# Single and paired substitutions in a minibinder against a Bacteroides nuclease domain protein

The target was a PD-(D/E)XK nuclease domain-containing protein from Bacteroides.

Target sequence: LPLIVYWMIVADFRKKKFFDKEFYPISLFYLGMTTLKDKFVTTLPNMTMRSVYMDYYNQLNKIEGNAQRYVPVYRHYDSNRSLEPLVQNYFEQYLGQFPAQVFDKINENFIRCSFYELVSRYLSSCYTFAIEQNNSVGRSDFEMTGIPGTDYYTDDRVVEFKYYCMKEAEKMLALSEPLPEHVEQVKRYGEDTKKKFPNYNVRTYVVYICANKGWKCWEV

Starting binder sequence: SGEPVSEKDLQEILEFMDSFAKEFNADPEIVRLMKELVKKLAGNSDDVELAVRMFIILVLSNQ

Co-folded model of the target and the binder:
Amino acid sequence: LPLIVYWMIVADFRKKKFFDKEFYPISLFYLGMTTLKDKFVTTLPNMTMRSVYMDYYNQLNKIEGNAQRYVPVYRHYDSNRSLEPLVQNYFEQYLGQFPAQVFDKINENFIRCSFYELVSRYLSSCYTFAIEQNNSVGRSDFEMTGIPGTDYYTDDRVVEFKYYCMKEAEKMLALSEPLPEHVEQVKRYGEDTKKKFPNYNVRTYVVYICANKGWKCWEV
Amino acid sequence: SGEPVSEKDLQEILEFMDSFAKEFNADPEIVRLMKELVKKLAGNSDDVELAVRMFIILVLSNQ
Repeated sequence: LPLIVYWMIVADFRKKKFFDKEFYPISLFYLGMTTLKDKFVTTLPNMTMRSVYMDYYNQLNKIEGNAQRYVPVYRHYDSNRSLEPLVQNYFEQYLGQFPAQVFDKINENFIRCSFYELVSRYLSSCYTFAIEQNNSVGRSDFEMTGIPGTDYYTDDRVVEFKYYCMKEAEKMLALSEPLPEHVEQVKRYGEDTKKKFPNYNVRTYVVYICANKGWKCWEV
Repeated sequence: SGEPVSEKDLQEILEFMDSFAKEFNADPEIVRLMKELVKKLAGNSDDVELAVRMFIILVLSNQ
């Protein structure tokens, strides 16, 4: 087996660091199927190589692949910079490709990671991302922070994701507003971000993905 | 980009998926369903790439 694959299995990497910027080169090998020839390269990316692979990953938002599914929505993002159209597109075009039986096999961690994978294809030149797994430690699931020197400087978006299985889907889709504890959680994270970045305009969201039946997205 | 995936490339992708699944002890039903999806999408390489990325994330998120 390739050394990179064994390293990913043994370390905490696969549980916490798959989407960490420091480890993006390894993640890009797993996600970069269009460049694979036969097998993974046996050489681990070193610190010098990380910037090369990070540039490759950031250029993914220029890939014309899947253009009919995604580009129109991301092209219109600047009109109000709301995440709701991006969540709708993610549910309908990304998750909508799965066979129905897969929805018994996914979880909140998958939602967070796959939403990041999609959004970063198109917005990684505009924002940096922070993604937290096992959110019991009180960190936000997902944050986008506008990069200084871009038109997105001072934008910040904080999202609390929840995944509900088929059994719970109808109940959660019937809600006209998110559960109060989810609102309180994401607003606390938003206030923490405002303290760290006082010049940023922070917008906070609660997002429910309810199996393959629907979604809810509230800016709160 | 967006072109049909050659039969050779498709077989290499399916073999990669099997090898990846073995490495991470993936749920066999996930592997079966996602390989079927990749085969159905073989007419467009961009769709295949996305499906394989979805497969990788799905397997890793269940660890």

All structures and changes in binding described here were computed, and none was measured.

## 1. I57N

Ile57, in the binder's third helix, lay against the target's Phe110, Ser114 and Glu117. With asparagine in its place, the variant was predicted to bind far more weakly than the parent sequence, here the starting design. No reliable pose emerged. A polar amide was probably a poor substitute for a branched hydrocarbon beside an aromatic ring.

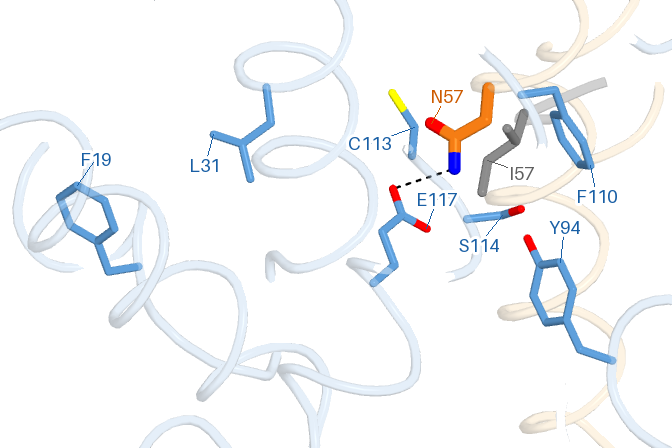
I57N near the target's Phe110, Ser114 and Glu117, with the old side chain in gray, the new one in orange and target residues in blue. Each close-up shows one of several predicted models, with close polar atoms joined by dashes; the text counts only contacts that most of the models share.

## 2. I57V and L60G

This variant shortened the same isoleucine and replaced the binder's Leu60, also in helix 3, which had no lasting target contact. It was expected to be a much weaker binder, and its position on the target was uncertain. Valine may have underfilled the space beside the target's Phe110, or glycine may have loosened the helix; their effects could not be separated.

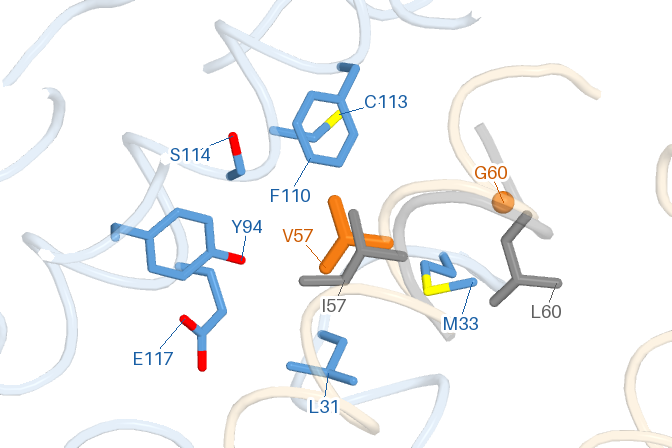
I57V and L60G, with the target's Leu31, Met33, Phe110 and Glu117.

## 3. K39E

Lys39, in binder helix 2, did not consistently touch the target. Reversing its charge left predicted binding about the same, and the parent sequence was kept. Although the pose moved, glutamate found no partner either, which probably explained the tolerance.

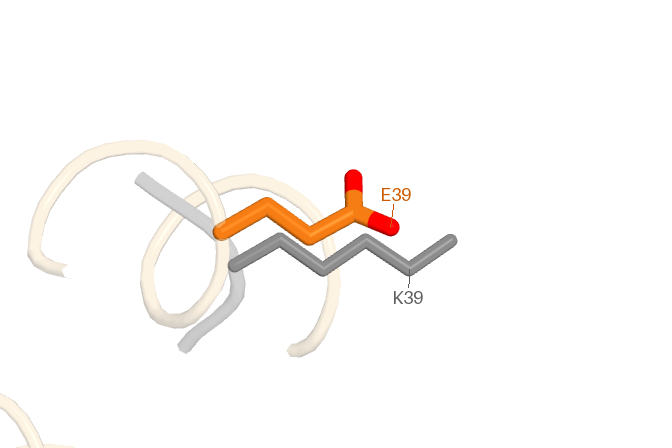
K39E, with no target residue near enough to draw.

## 4. E23T

Glu23, in binder helix 1, had no regular partner on the target. The threonine variant was expected to bind about as tightly as the parent sequence and was not retained. The binder settled differently, but this position remained outside the interface.

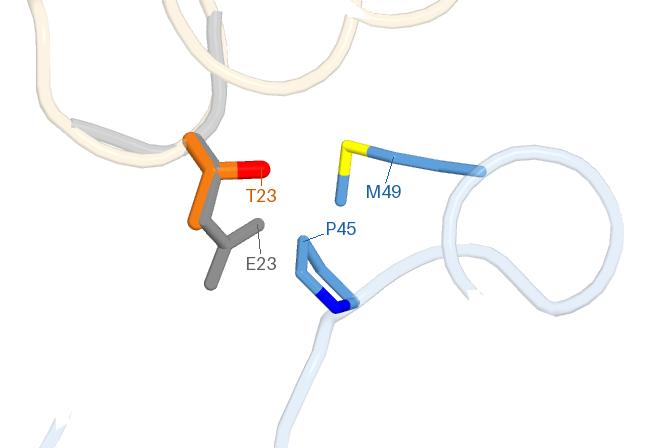
E23T near the target's Pro45 and Met49, with the old binder superimposed on the new pose.

## 5. N25D and N62Q

The binder's Asn25 sat in a loop without persistent target contacts. Its Asn62, at the end of helix 3, hydrogen-bonded to the target's Asn107 and to the backbone of target Lys105. The double variant was predicted to bind more tightly and became the parent sequence.

Gln62 kept only the backbone bond, and Asp25 stayed clear of the target. In the altered pose, binder Phe16 met the target's Phe19 and Tyr24, and binder Val52 also reached that phenylalanine. This hydrophobic packing may have helped, but neither change could be credited alone.

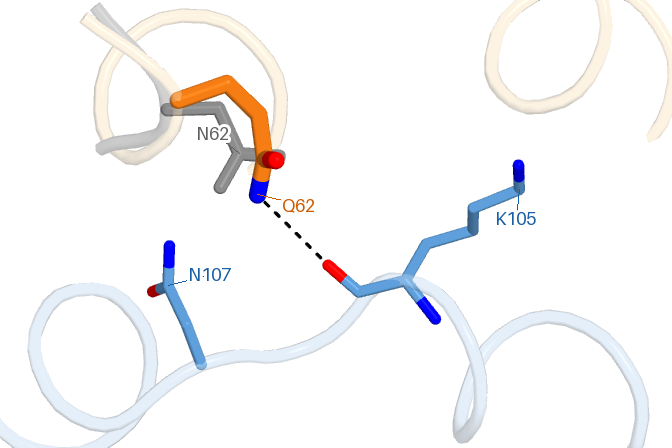
N62Q beside the target's Lys105 and Asn107, with the old binder superimposed on the new pose.

## 6. L50Q

Leu50, in binder helix 3, only grazed the target's Asn66, Tyr70, Tyr94, Gln97 and Arg121. Glutamine gave what was expected to be a much stronger binder, and the change was carried forward.

Gln50 rested against target Asn66 and hydrogen-bonded to target Arg121. Elsewhere, binder Met54 gained contact with target Gln97, while binder Leu60 left target Leu28. The site was rich in polar groups, so it probably favored a side chain able to form hydrogen bonds.

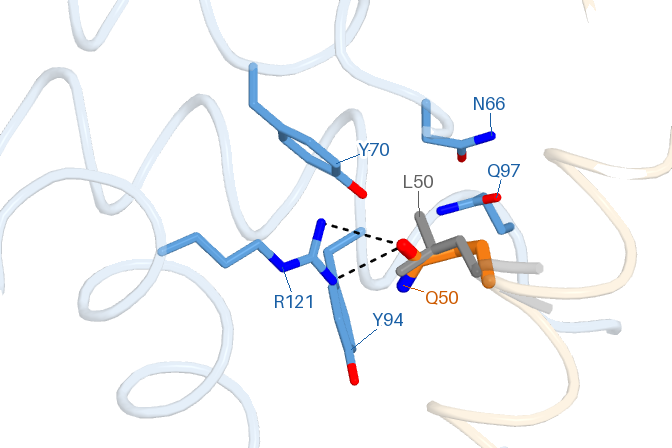
L50Q among the target's Asn66, Tyr70, Tyr94, Gln97 and Arg121.

## 7. L41K

Leu41, in binder helix 2, made no sustained contact with the target. The lysine variant was predicted to bind more tightly and replaced the parent sequence.

The contacts did not readily explain this, since Lys41 lay near another positive charge, the target's Arg69. As the pose adjusted, binder Arg53 reached target Phe18, and binder Leu37 drew away from target Pro99.

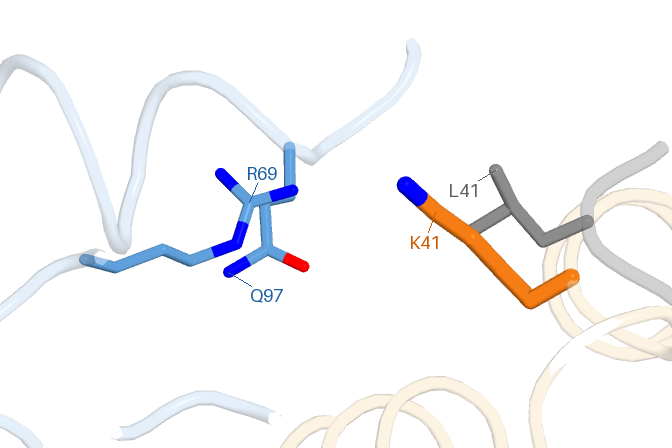
L41K with the target's Arg69 and Gln97.

## 8. N44D

Asn44, in the loop before binder helix 3, did not engage the target. Aspartate made little difference to predicted binding and was not adopted. It too lacked a partner. The pose moved, costing binder Asp46 its backbone hydrogen bond to target Asn66 and binder Arg53 its contact with target Phe18, which suggested that neither was essential.

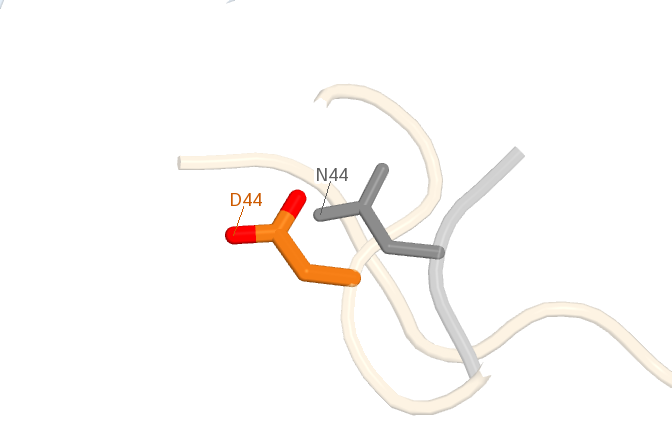
N44D, with no target residue within drawing range.

## 9. L37A

Leu37, in binder helix 2, brushed the target's Gln97 and Pro99. With alanine there, the design was expected to be a weaker binder, so leucine stayed.

Ala37 sat against target Pro99, and binder Leu58 reached target Phe98. The repositioning also took binder Lys41 away from target Arg69 and binder Arg53 away from target Phe18. These contacts gave no clear explanation; the larger leucine may have supported the binder's helices or their placement.

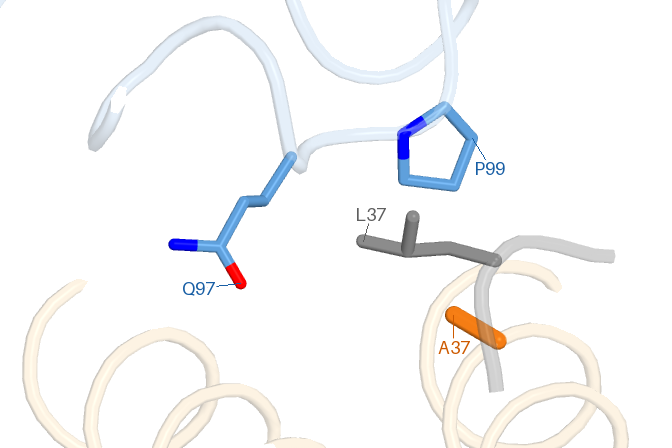
L37A beside the target's Gln97 and Pro99.

## 10. R53Y

Arg53, in binder helix 3, touched the target's Phe18 and formed a salt bridge with its Glu117, but lay near its like-charged Arg121. Predicted binding was essentially unchanged with tyrosine, and arginine was kept.

Tyr53 only skimmed the target's Tyr57. In the new pose, binder Lys41 and Gln50 hydrogen-bonded to target Gln97, binder Val52 met target Phe18, and Gln50 lost its bond to target Arg121. The new contacts and reduced repulsion may have offset the lost polar pairings.

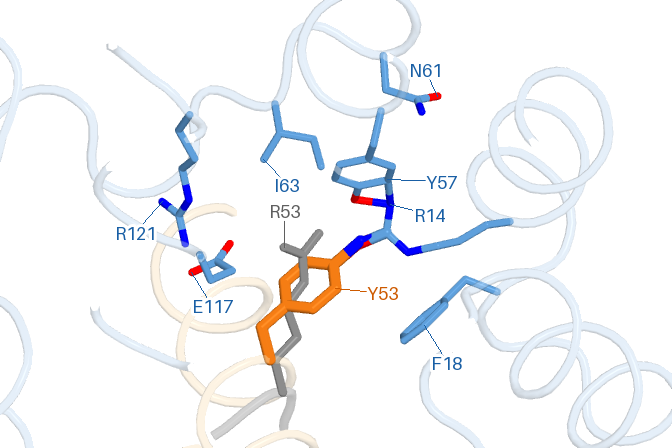
R53Y with the target's Phe18, Tyr57, Glu117 and Arg121.

## 11. S61I

Ser61, late in binder helix 3, nestled against the target's Asn109 and Phe110 and made backbone hydrogen bonds with its Asn107 and Asn109. The isoleucine variant was predicted to bind much more weakly and was dropped.

Ile61 touched the target's Asn109, Phe110 and Cys113, but the hydrogen bonds disappeared. The binder's Arg53, Leu58 and Leu60 also lost contact with the target's Phe18, Ile106 and Met33, respectively. The bulky branch probably kept the helix end from approaching closely.

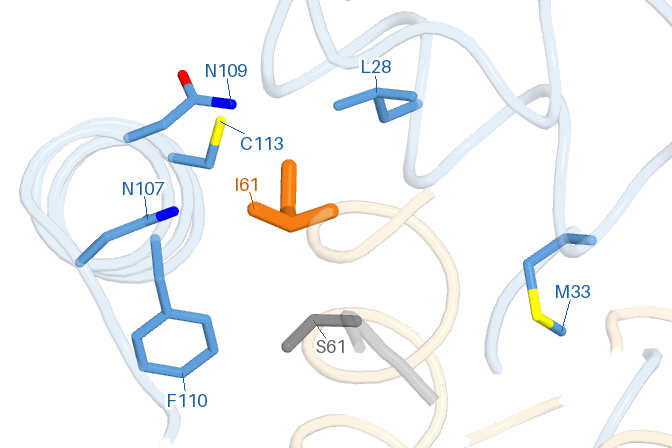
S61I near the target's Asn107, Asn109, Phe110 and Cys113.

## 12. Q50E

In the parent sequence, Gln50 lay against the target's Asn66 and Tyr94 and hydrogen-bonded to its Arg121. Glutamate was expected to make a stronger binder, and this variant became the parent sequence.

Glu50 formed a salt bridge with target Arg121, hydrogen-bonded to target Tyr70 and Gln97, and packed against target Asn66 and Tyr70. As the pose changed, binder Asp47 paired with target Arg69, and binder Lys41 packed and hydrogen-bonded with target Gln97. The binder's contacts with target Phe18 and Met33 lapsed. A carboxylate likely suited this site because it could both pair with arginine and accept hydrogen bonds from its neighbors.

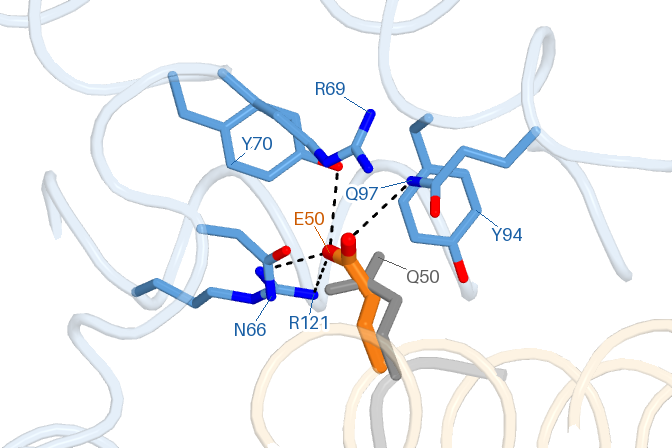
Q50E among the target's Asn66, Arg69, Tyr70, Gln97 and Arg121.

## 13. F24Y

Phe24, in binder helix 1, had no stable target contact. Adding a hydroxyl left the variant predicted to bind about as well as the parent sequence, which was retained. Tyr24 reached the target's Lys37 in a shifted pose, but this apparently peripheral contact added little.

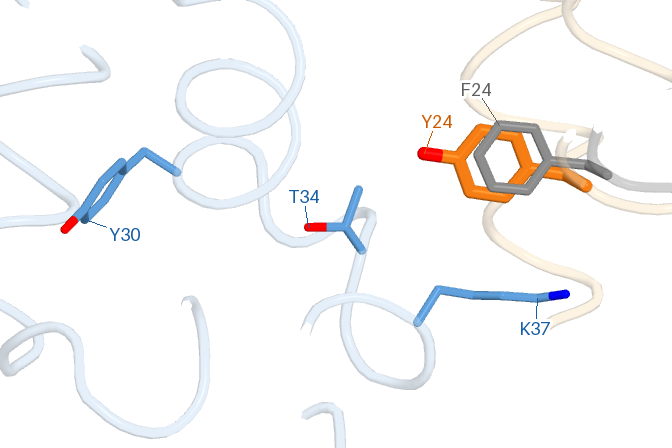
F24Y near the target's Tyr30, Thr34 and Lys37.

## 14. L58M

Leu58, in binder helix 3, was seated against the target's Ile106 and Phe110. The methionine variant was expected to be neither stronger nor weaker to any notable degree, and it was not carried forward.

Met58 kept those partners and extended to the target's Phe98 and Val102. With the accompanying movement, the binder's Leu37, Arg53 and Leu60 met the target's Phe98, Tyr57 and Met33, respectively. Either hydrophobic side chain seemed adequate, with methionine's flexibility perhaps offsetting its reach.

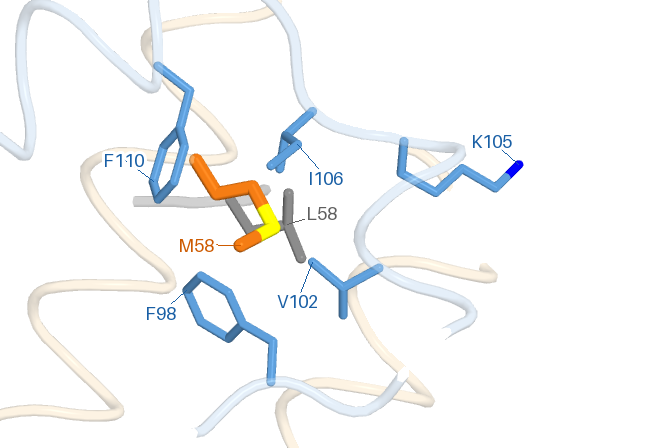
L58M with the target's Phe98, Val102, Ile106 and Phe110.

## 15. D46N and E50F

Both changes removed an acid from binder helix 3. Asp46 had touched the target's Gly65, while Glu50 had bonded to its Tyr70, Gln97 and Arg121. The variant was predicted to bind far more weakly, and the parent sequence stood.

Asn46 lay against target Glu64. Phe50 contacted the target's Asn66, Tyr94, Gln97 and Arg121 without polar bonds. The binder shifted: its Asp47 parted from target Arg69 and its Lys41 from target Gln97, while its Phe24 and Val52 met target Phe40 and Phe19, respectively. Losing the polar network was a plausible cause, although neither change was tested alone.

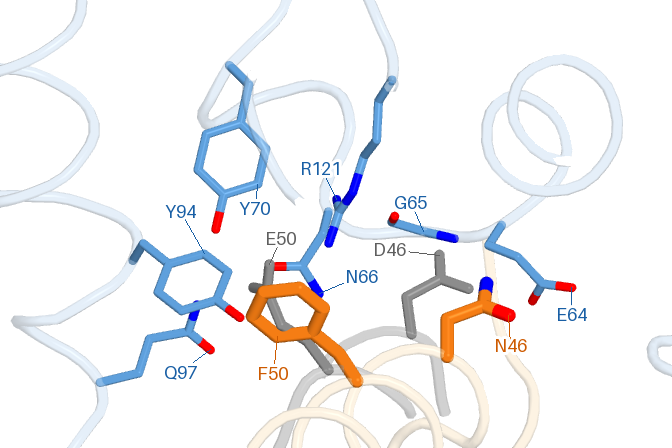
D46N and E50F with the target's Glu64, Gly65, Tyr70, Gln97 and Arg121.

## Final design and target preferences

The best design was variant 12, which differed from the start by N25D, L41K, L50E and N62Q. It was predicted to bind much more tightly than the starting design, and its interface was modelled with confidence.

Final binder sequence: SGEPVSEKDLQEILEFMDSFAKEFDADPEIVRLMKELVKKKAGNSDDVEEAVRMFIILVLSQQ

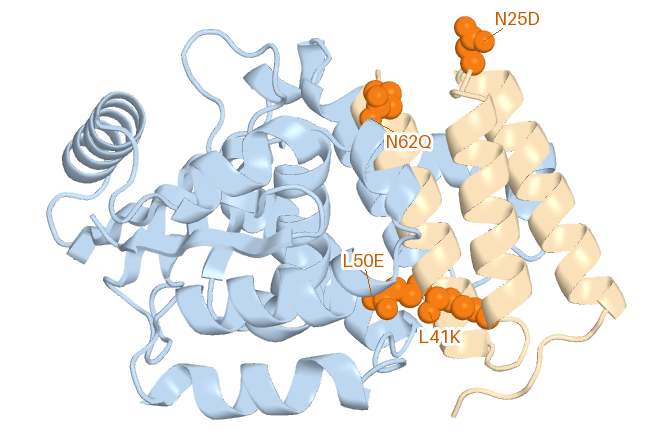
The final complex, with the target in pale blue, the binder in pale orange and side chains differing from the start as orange spheres.

The predictions favored an interface carried mainly by binder helix 3. At binder position 50, facing the target's Tyr70, Gln97 and Arg121, glutamate was preferred to glutamine, and glutamine to leucine. Further along, they favored isoleucine at 57 and leucine or methionine at 58, around target Phe110, followed by a small serine at 61 beside target Asn107 and Asn109. In helix 2, leucine was preferred to alanine at 37, and lysine to leucine at 41.

The final model also placed binder Leu33, Met34 and Met54 against the patch around target Phe98 and Val102, and paired binder Asp27 and Asp47 with target Lys105 and Arg69, respectively. Those binder positions were never varied. The changes tried at binder positions 23, 24, 39, 44 and 53 had little predicted effect.

The predictions argued against a hydrophobic side chain at binder position 50, a polar amide at 57, a bulky branch at 61, and shortening residue 57 while placing glycine at 60.